The starting design was a 76-residue minibinder against an HTH hxlR-type domain-containing protein from Chloroflexota. Every structure and binding outcome here was computed, and none was measured.

Target sequence: MLPKTPSIRCPLGVISVGGKIKLNIGWYLLNGPKRFGDLLRLMPETSRQMLTLQLRDLEQLGIIERKVFPQIPARVEYSLSEYGKGLEPMLRQMQQWEEEFPWILR

Starting binder: QSISDLLAELFEAMLYEIAGNHDSPNKKTVKEALKELKKAMKENGVDDEAIEFIDDFVEAFKEEKEKSKEYRKKLQ

Computed backbone of the complex, before any changes:
């Protein structure tokens, strides 16, 4: 059997892309619940598929909650869990780094 | 790898370690990711003051990890 599929060219590395998306999700949810479309618009470089994967990971880690509201069509919101809100100091430290040293994170 | 990429890898490793989950997509430990990040910052001429902010981040991580342990014990 011939080996691997050629690597798909991602603008950012897969691992680093996932971590950056998780960081941004945590950051945006500090301001309250967001719908999938809201998060996607806040992160225009991110595909729907990639955002779905990262949200699933964060939900499995217990950091975010997914809530379905009883309406038609159904409204789905993501928010930080009580546990996830405990990450606020870490998220603020990263935001402070970006603001004080923007050349480091580019 | 850029400094931004390495910071994201550190953050992701911290999330999984805080949750007590060993299945991080990034196989680096927090310790390994931190070492690589600091090395890259130094190699790129980052000021010692900016590098010292990482120590504050590590302290926040240690505190959250301890809180997470206590939270999980109370749920048991």
């Amino acid at each position: 059997m011939l080996p691997k599929t050629p690597s798909i060219r991602c603008p950012l590395g897969v691992i680093s892309v996932g971590g950056k998306i998780k960081l941004n999700i945590g950051w945006y949810l500090l301001n309250g619940p967001k719908r999938f479309g809201d998060l996607l618009r806040l992160m225009p470089e991110t595909s729907r598929q990639m955002l779905t994967l990262q949200l699933r990971d964060l939900e499995q880690l217990g950091i975010i909650e997914r809530k379905v509201f009883p309406q038609i069509p159904a409204r789905v919101e993501y928010s930080l869990s009580e546990y996830g809100k405990g990450l606020e100091p870490m998220l603020r430290q990263m935001q402070q780094w970006e603001e004080e040293f923007p050349w480091i994170l580019r | 790898q850029s400094i931004s990429d390495l910071l994201a890898e550190l953050f992701e490793a911290m999330l999984y370690e805080i949750a007590g989950n060993h299945d991080s997509p990034n196989k680096k430990t927090v310790k390994e990711a931190l070492k690589e990040l600091k090395k890259a910052m130094k190699e790129n001429g980052v000021d010692d003051e900016a590098i010292e902010f990482i120590d504050d981040f590590v302290e926040a991580f240690k505190e959250e990890k301890e809180k997470s342990k206590e939270y999980r014990k109370k749920l048991q």

The binder sat on the target through helices 1 and 3. On helix 1, L7, F11 and M14 covered a nonpolar surface including target M90, M94 and W97, while L15 lay against target K22, I63 and L87. Binder D5 and E12 formed salt bridges with target K20 and K22, respectively. From helix 3, F53 and I54 met target W97, and F57 met target M90 and M94.

## Round 1

A60→L likely made the binder tighter than the starting design. On helix 3, alanine had only grazed target M90, whereas leucine packed against P89, M90 and Q93. The longer nonpolar side chain probably covered surface that a methyl group could not reach. This variant became the parent sequence.

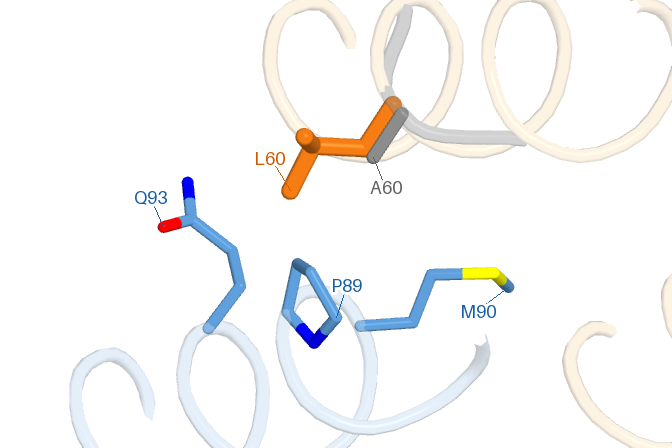
A60→L beside target P89, M90 and Q93, with the old side chain gray, the new one orange and target residues blue. Dashes in these pictures mark polar contacts in a single prediction; a bond that most other predictions lack is treated as absent in the text.

## Round 2

Predicted binding strength for E12→D + E64→R seemed level with the parent sequence, which was retained. On helix 1, the shorter aspartate preserved the negative charge and the salt bridge to target K22. On helix 3, arginine kept the contact with target M90 and added G86, but binder I18 lost its packing against target Y83.

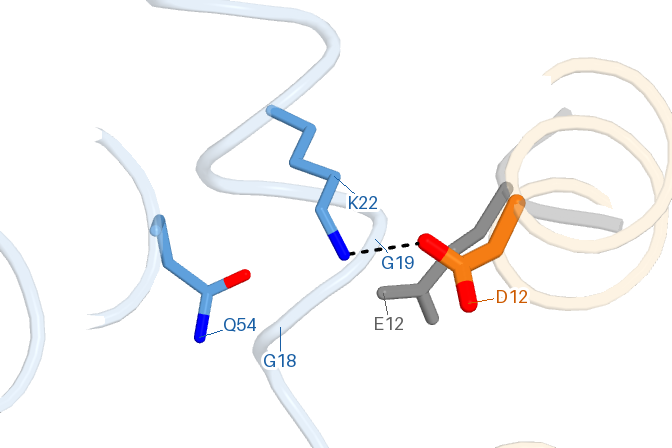
E12→D with target G18, G19, K22 and Q54.

## Round 3

Following E12→V + Y71→F, the modelled complex was less stable, and the pair was dropped. Valine gave up the salt bridge and only brushed target G19 and K22. Phenylalanine on helix 3 lay against target Y83, as tyrosine had. Binder F11 also lost target M90, and binder L15 lost target K22. Neither mutation could be blamed alone.

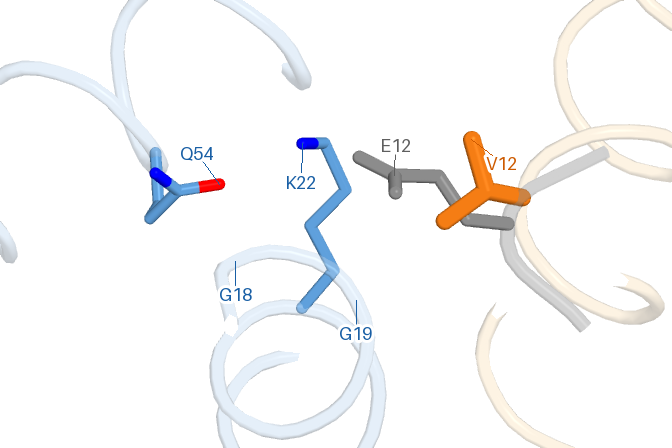
E12→V with target G18, G19, K22 and Q54.

## Round 4

I18→M was computed to be an affinity-neutral mutation and was not kept. Isoleucine on helix 1 had touched target Y83 and M90, with a backbone hydrogen bond to Y83. Methionine held on to M90 but traded Y83 for target L87, suggesting that one nonpolar arrangement served about as well as the other.

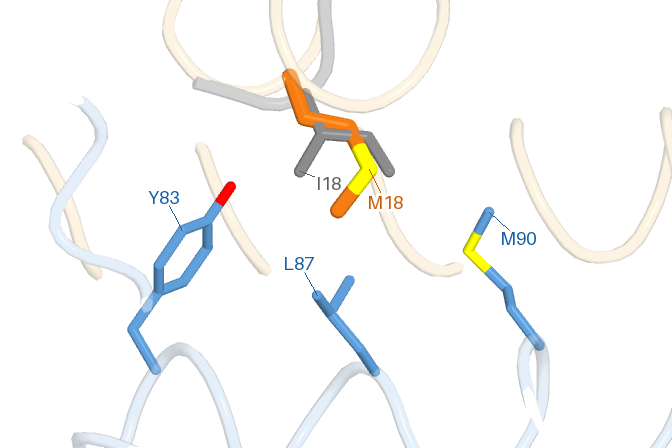
I18→M near target Y83, L87 and M90.

## Round 5

According to the prediction, A19→L bound the target far worse than the parent sequence, and it was discarded. Leucine kept alanine's contact with target L61 and added I63, yet the backbone hydrogen bonds from binder positions 18 and 19 to target Y83 both disappeared. The extra bulk may have pushed this end of helix 1 out of place.

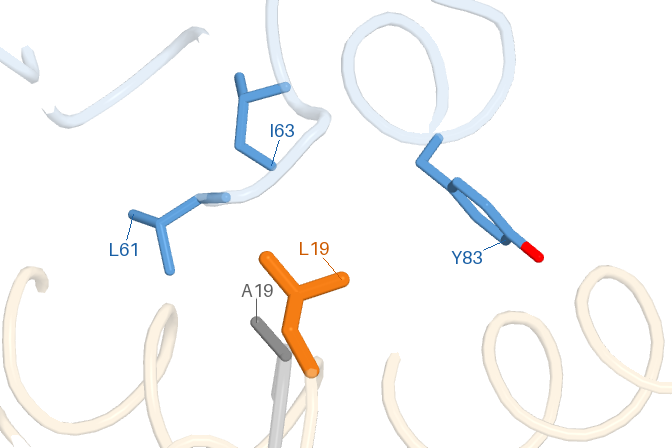
A19→L near target L61, I63 and Y83.

## Round 6

L15→Q + V46→I likely made a far looser binder, so the parent sequence stood. Binder L15 had rested on target K22, I63 and L87, and loop residue V46 on target I104. The variant could not be placed reliably, leaving its contacts unknown. A polar amide in a largely nonpolar site seemed a likelier cause than the conservative loop mutation, though the two were not separated.

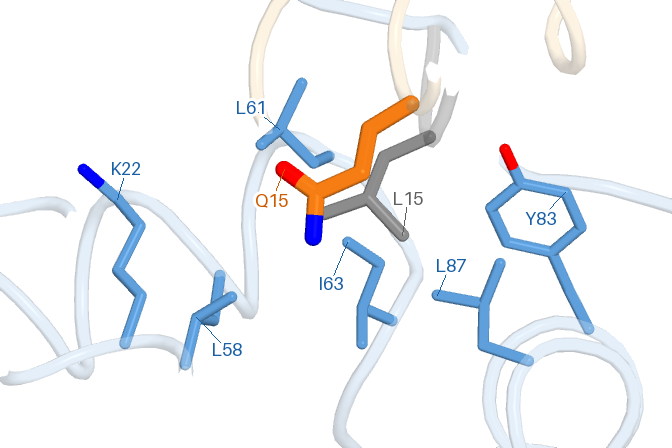
L15→Q among target K22, L58, L61, I63, Y83 and L87.

## Round 7

Computed binding strength for A50→G + I54→F seemed lower than for the parent sequence, and both were set aside. Glycine lost alanine's contact with target F101, while phenylalanine met target W97 just as isoleucine had. Glycine may also have weakened helix 3, or the larger ring may have fitted poorly.

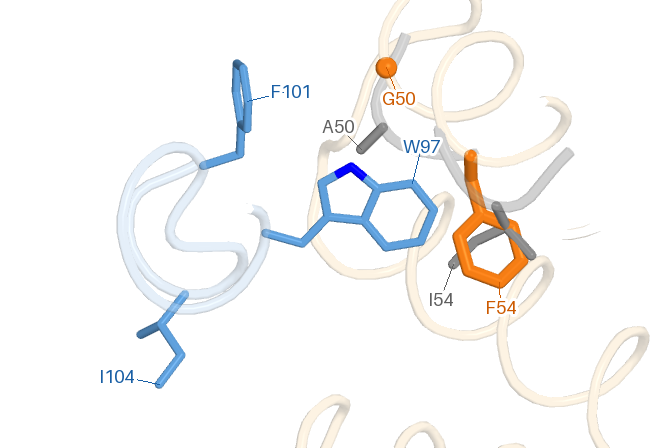
A50→G + I54→F with target W97, F101 and I104.

## Round 8

After L15→N + L60→P, the complex was predicted to be far less stable, and the variant was dropped. The leucines had covered target K22, I63 and L87 from helix 1, and target P89, M90 and Q93 from helix 3. No dependable binding arrangement emerged for their replacements. Either could have done the damage, since asparagine is short and polar, and proline interrupts helical hydrogen bonding.

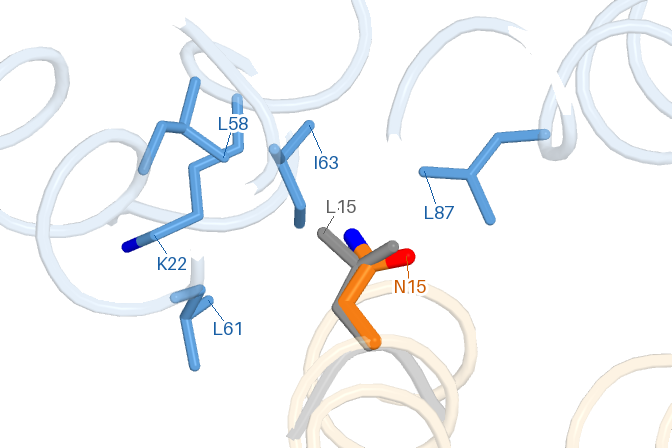
L15→N, overlaid on the pose of the parent sequence, with target K22, L58, L61, I63 and L87.

## Round 9

A8→F + F57→L was an affinity-enhancing change in the model and gave the new parent sequence. On helix 1, phenylalanine kept alanine's contacts with target G19 and K20 and extended to L23 and M94. On helix 3, leucine still met target M90, Q93 and M94. The added nonpolar packing plausibly outweighed the loss of polar bonds from binder S4 and D5 to target K20, although neither mutation was tested alone.

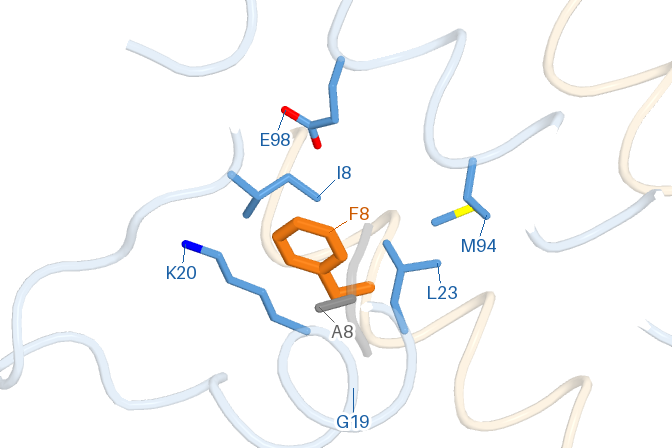
A8→F among target I8, G19, K20, L23, M94 and E98.

## Round 10

By the prediction, E12→T bound no differently from the parent sequence, which stayed in place. Threonine lost the salt bridge to target K22 and only skimmed target I15 and G19, while binder D5 gained a hydrogen bond to target S16. The bridge therefore looked dispensable here, and its loss alone was a doubtful explanation for round 3.

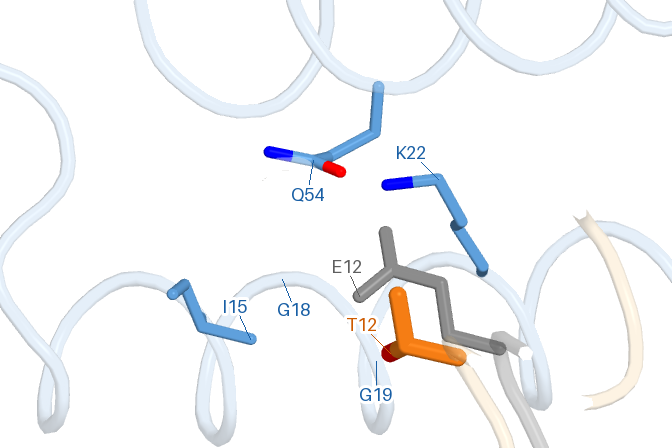
E12→T with target I15, G18, G19, K22 and Q54.

## Round 11

F8→A + F61→K likely made the binder far looser than the parent sequence and was rejected. Returning to alanine removed the contacts with target L23 and M94, and lysine on helix 3 lost the contact F61 had made with target M90. The polar bonds to target K20 came back, but apparently could not compensate for removing both rings.

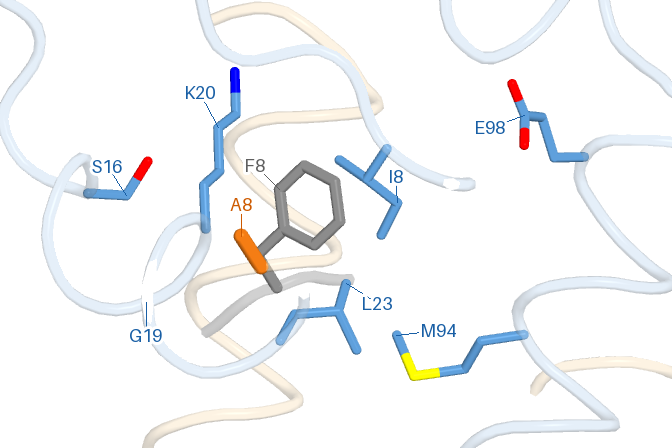
F8→A among target residues including G19, K20, L23 and M94.

## Round 12

Predicted binding strength for F53→D seemed lower than for the parent sequence, so phenylalanine stayed. From helix 3, it had packed against target Q93, Q96, W97 and F101 and made a backbone hydrogen bond to Q93. Aspartate merely grazed W97 and F101. This single mutation suggested that the target's aromatic patch suited a broad nonpolar face better than a small charged group.

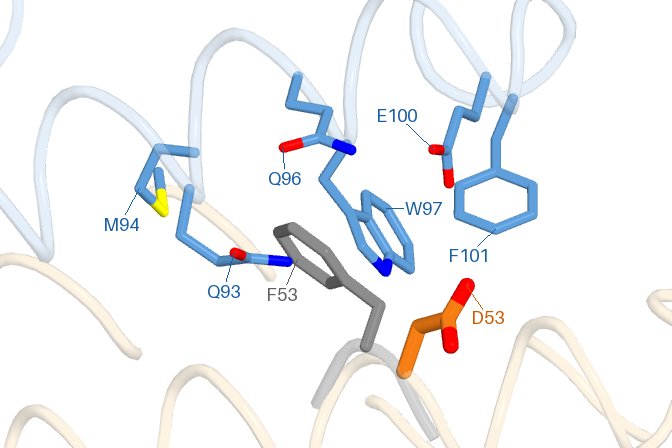
F53→D with target Q93, M94, Q96, W97, E100 and F101.

## Round 13

Following E9→V + E64→R, the modelled complex was more stable, and the variant became the parent sequence. On helix 1, glutamate had scarcely reached target S16, whereas valine packed against I15 and S16. Nearby, binder D5 and L6 gained target L12. Position 64 shifted from target M90 to G86 and L87. Since E64→R had brought no net gain in round 2, valine seemed the likelier contributor, but the different backgrounds left this unproven.

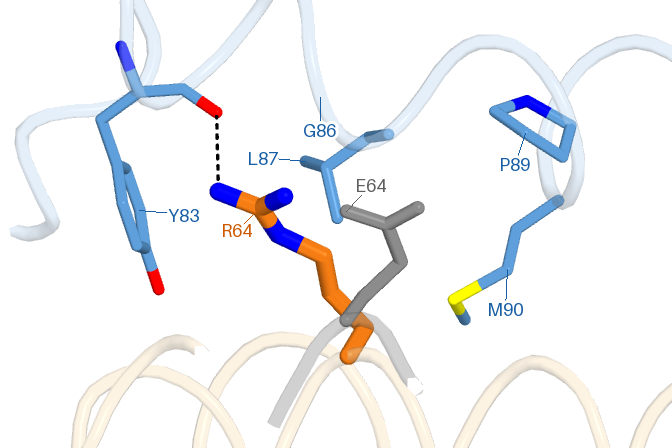
E64→R near target Y83, G86, L87, P89 and M90.

## Round 14

V9→L + L57→N was predicted to be a strongly affinity-reducing change and was discarded. Leucine at position 9 kept target I15 but lost S16, and binder D5 and L6 came away from target L12. Asparagine at position 57 kept target Q93 but lost M90 and M94. A polar amide probably suited those methionines poorly, though either mutation could have contributed.

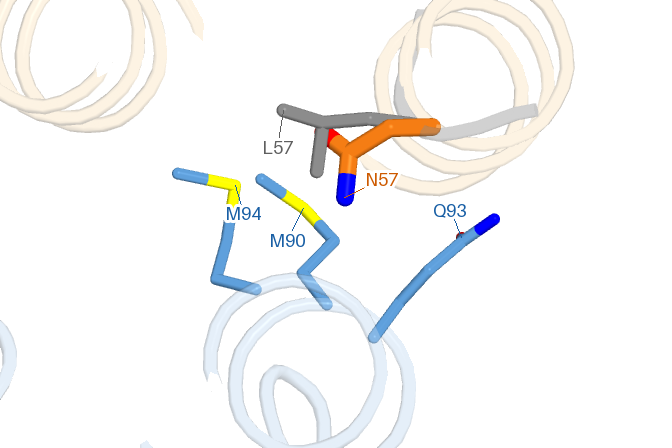
L57→N with target M90, Q93 and M94.

## Round 15

According to the prediction, I18→L bound about as well as the parent sequence, and it was not adopted. Leucine retained target M90 but lost Y83, and a few other helix 1 contacts lapsed. As with methionine earlier, the position appeared to tolerate another nonpolar side chain that still reached M90.

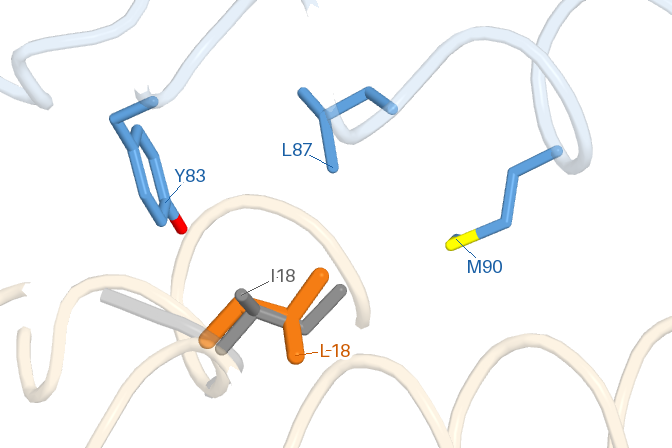
I18→L near target Y83, L87 and M90.

## Round 16

D56→H + F61→T likely made a looser binder, leaving the parent sequence unchanged. On helix 3, histidine only brushed target Q93, as aspartate had, and threonine lost the faint contact of F61 with target M90. These small differences did not explain the result. Contacts lost by binder L15, E49 and A50 hinted at a wider shift, perhaps because F61 had supported the binder's own fold.

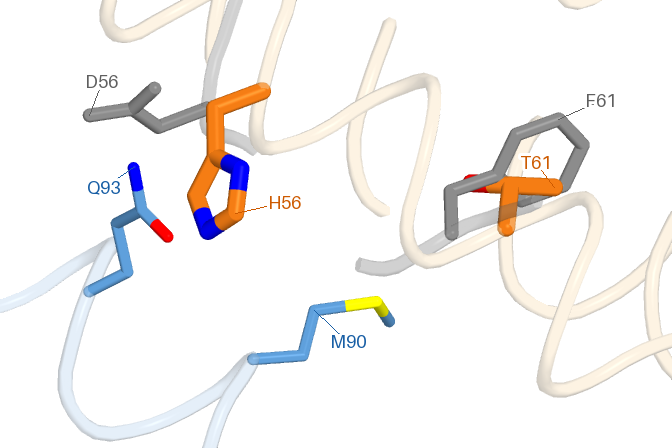
D56→H + F61→T with target M90 and Q93.

## Round 17

Expected binding strength for D5→E seemed level with the parent sequence, so the mutation was not kept. The longer acid on helix 1 still lay against target L12 and S16 but lost the hydrogen bond to S16. A new hydrogen bond from binder S4 to the backbone of target L105 may have offset this.

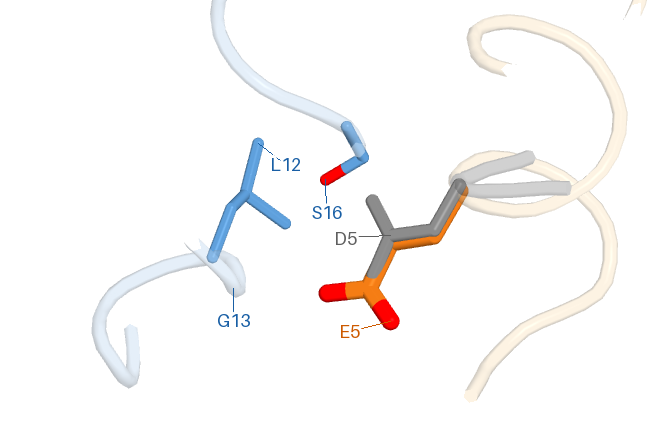
D5→E near target L12, G13 and S16.

## The final design

The best design came from round 13 and carried A8→F + E9→V + F57→L + A60→L + E64→R. It was predicted to bind far better than the starting design, and its interface was modelled with confidence.

Final binder: QSISDLLFVLFEAMLYEIAGNHDSPNKKTVKEALKELKKAMKENGVDDEAIEFIDDLVELFKERKEKSKEYRKKLQ

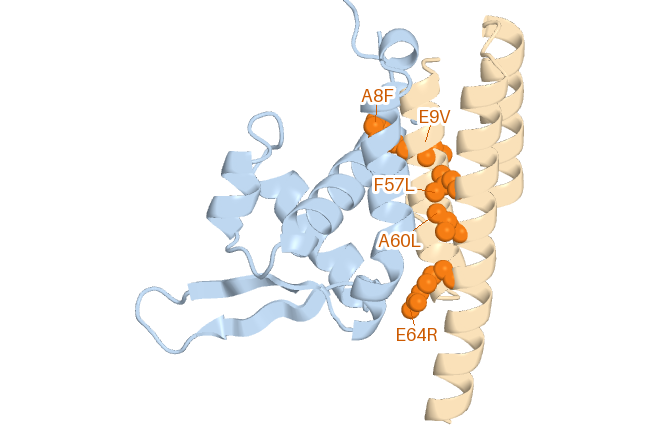
The whole final complex, with the target pale blue, the binder pale orange and side chains that differ from the start as orange spheres.

## What the target wanted

The predictions favored broad nonpolar coverage from both helices. On binder helix 1, that meant aromatic F8 and F11 against target L23 and M94, compact V9 against target I15 and S16, and aliphatic L15 against target I63 and L87. On helix 3, it meant aromatic F53 against target W97 and F101, with leucines at 57 and 60 around target M90 and Q93. Single mutations supported F53 and L60 directly, while the others, like R64 beside target G86 and L87, rested on paired mutations or contacts alone.

Individual salt bridges appeared to matter less. Binder position 12 accepted aspartate or threonine, position 5 either acid, and position 18 methionine or leucine. The predictions argued against bulk at position 19, where alanine allowed a backbone hydrogen bond to target Y83, and against a small acid at 53. With the caution due to paired mutations, they also disfavored polar residues at binder positions 15, 57 and 61, and glycine or proline within helix 3.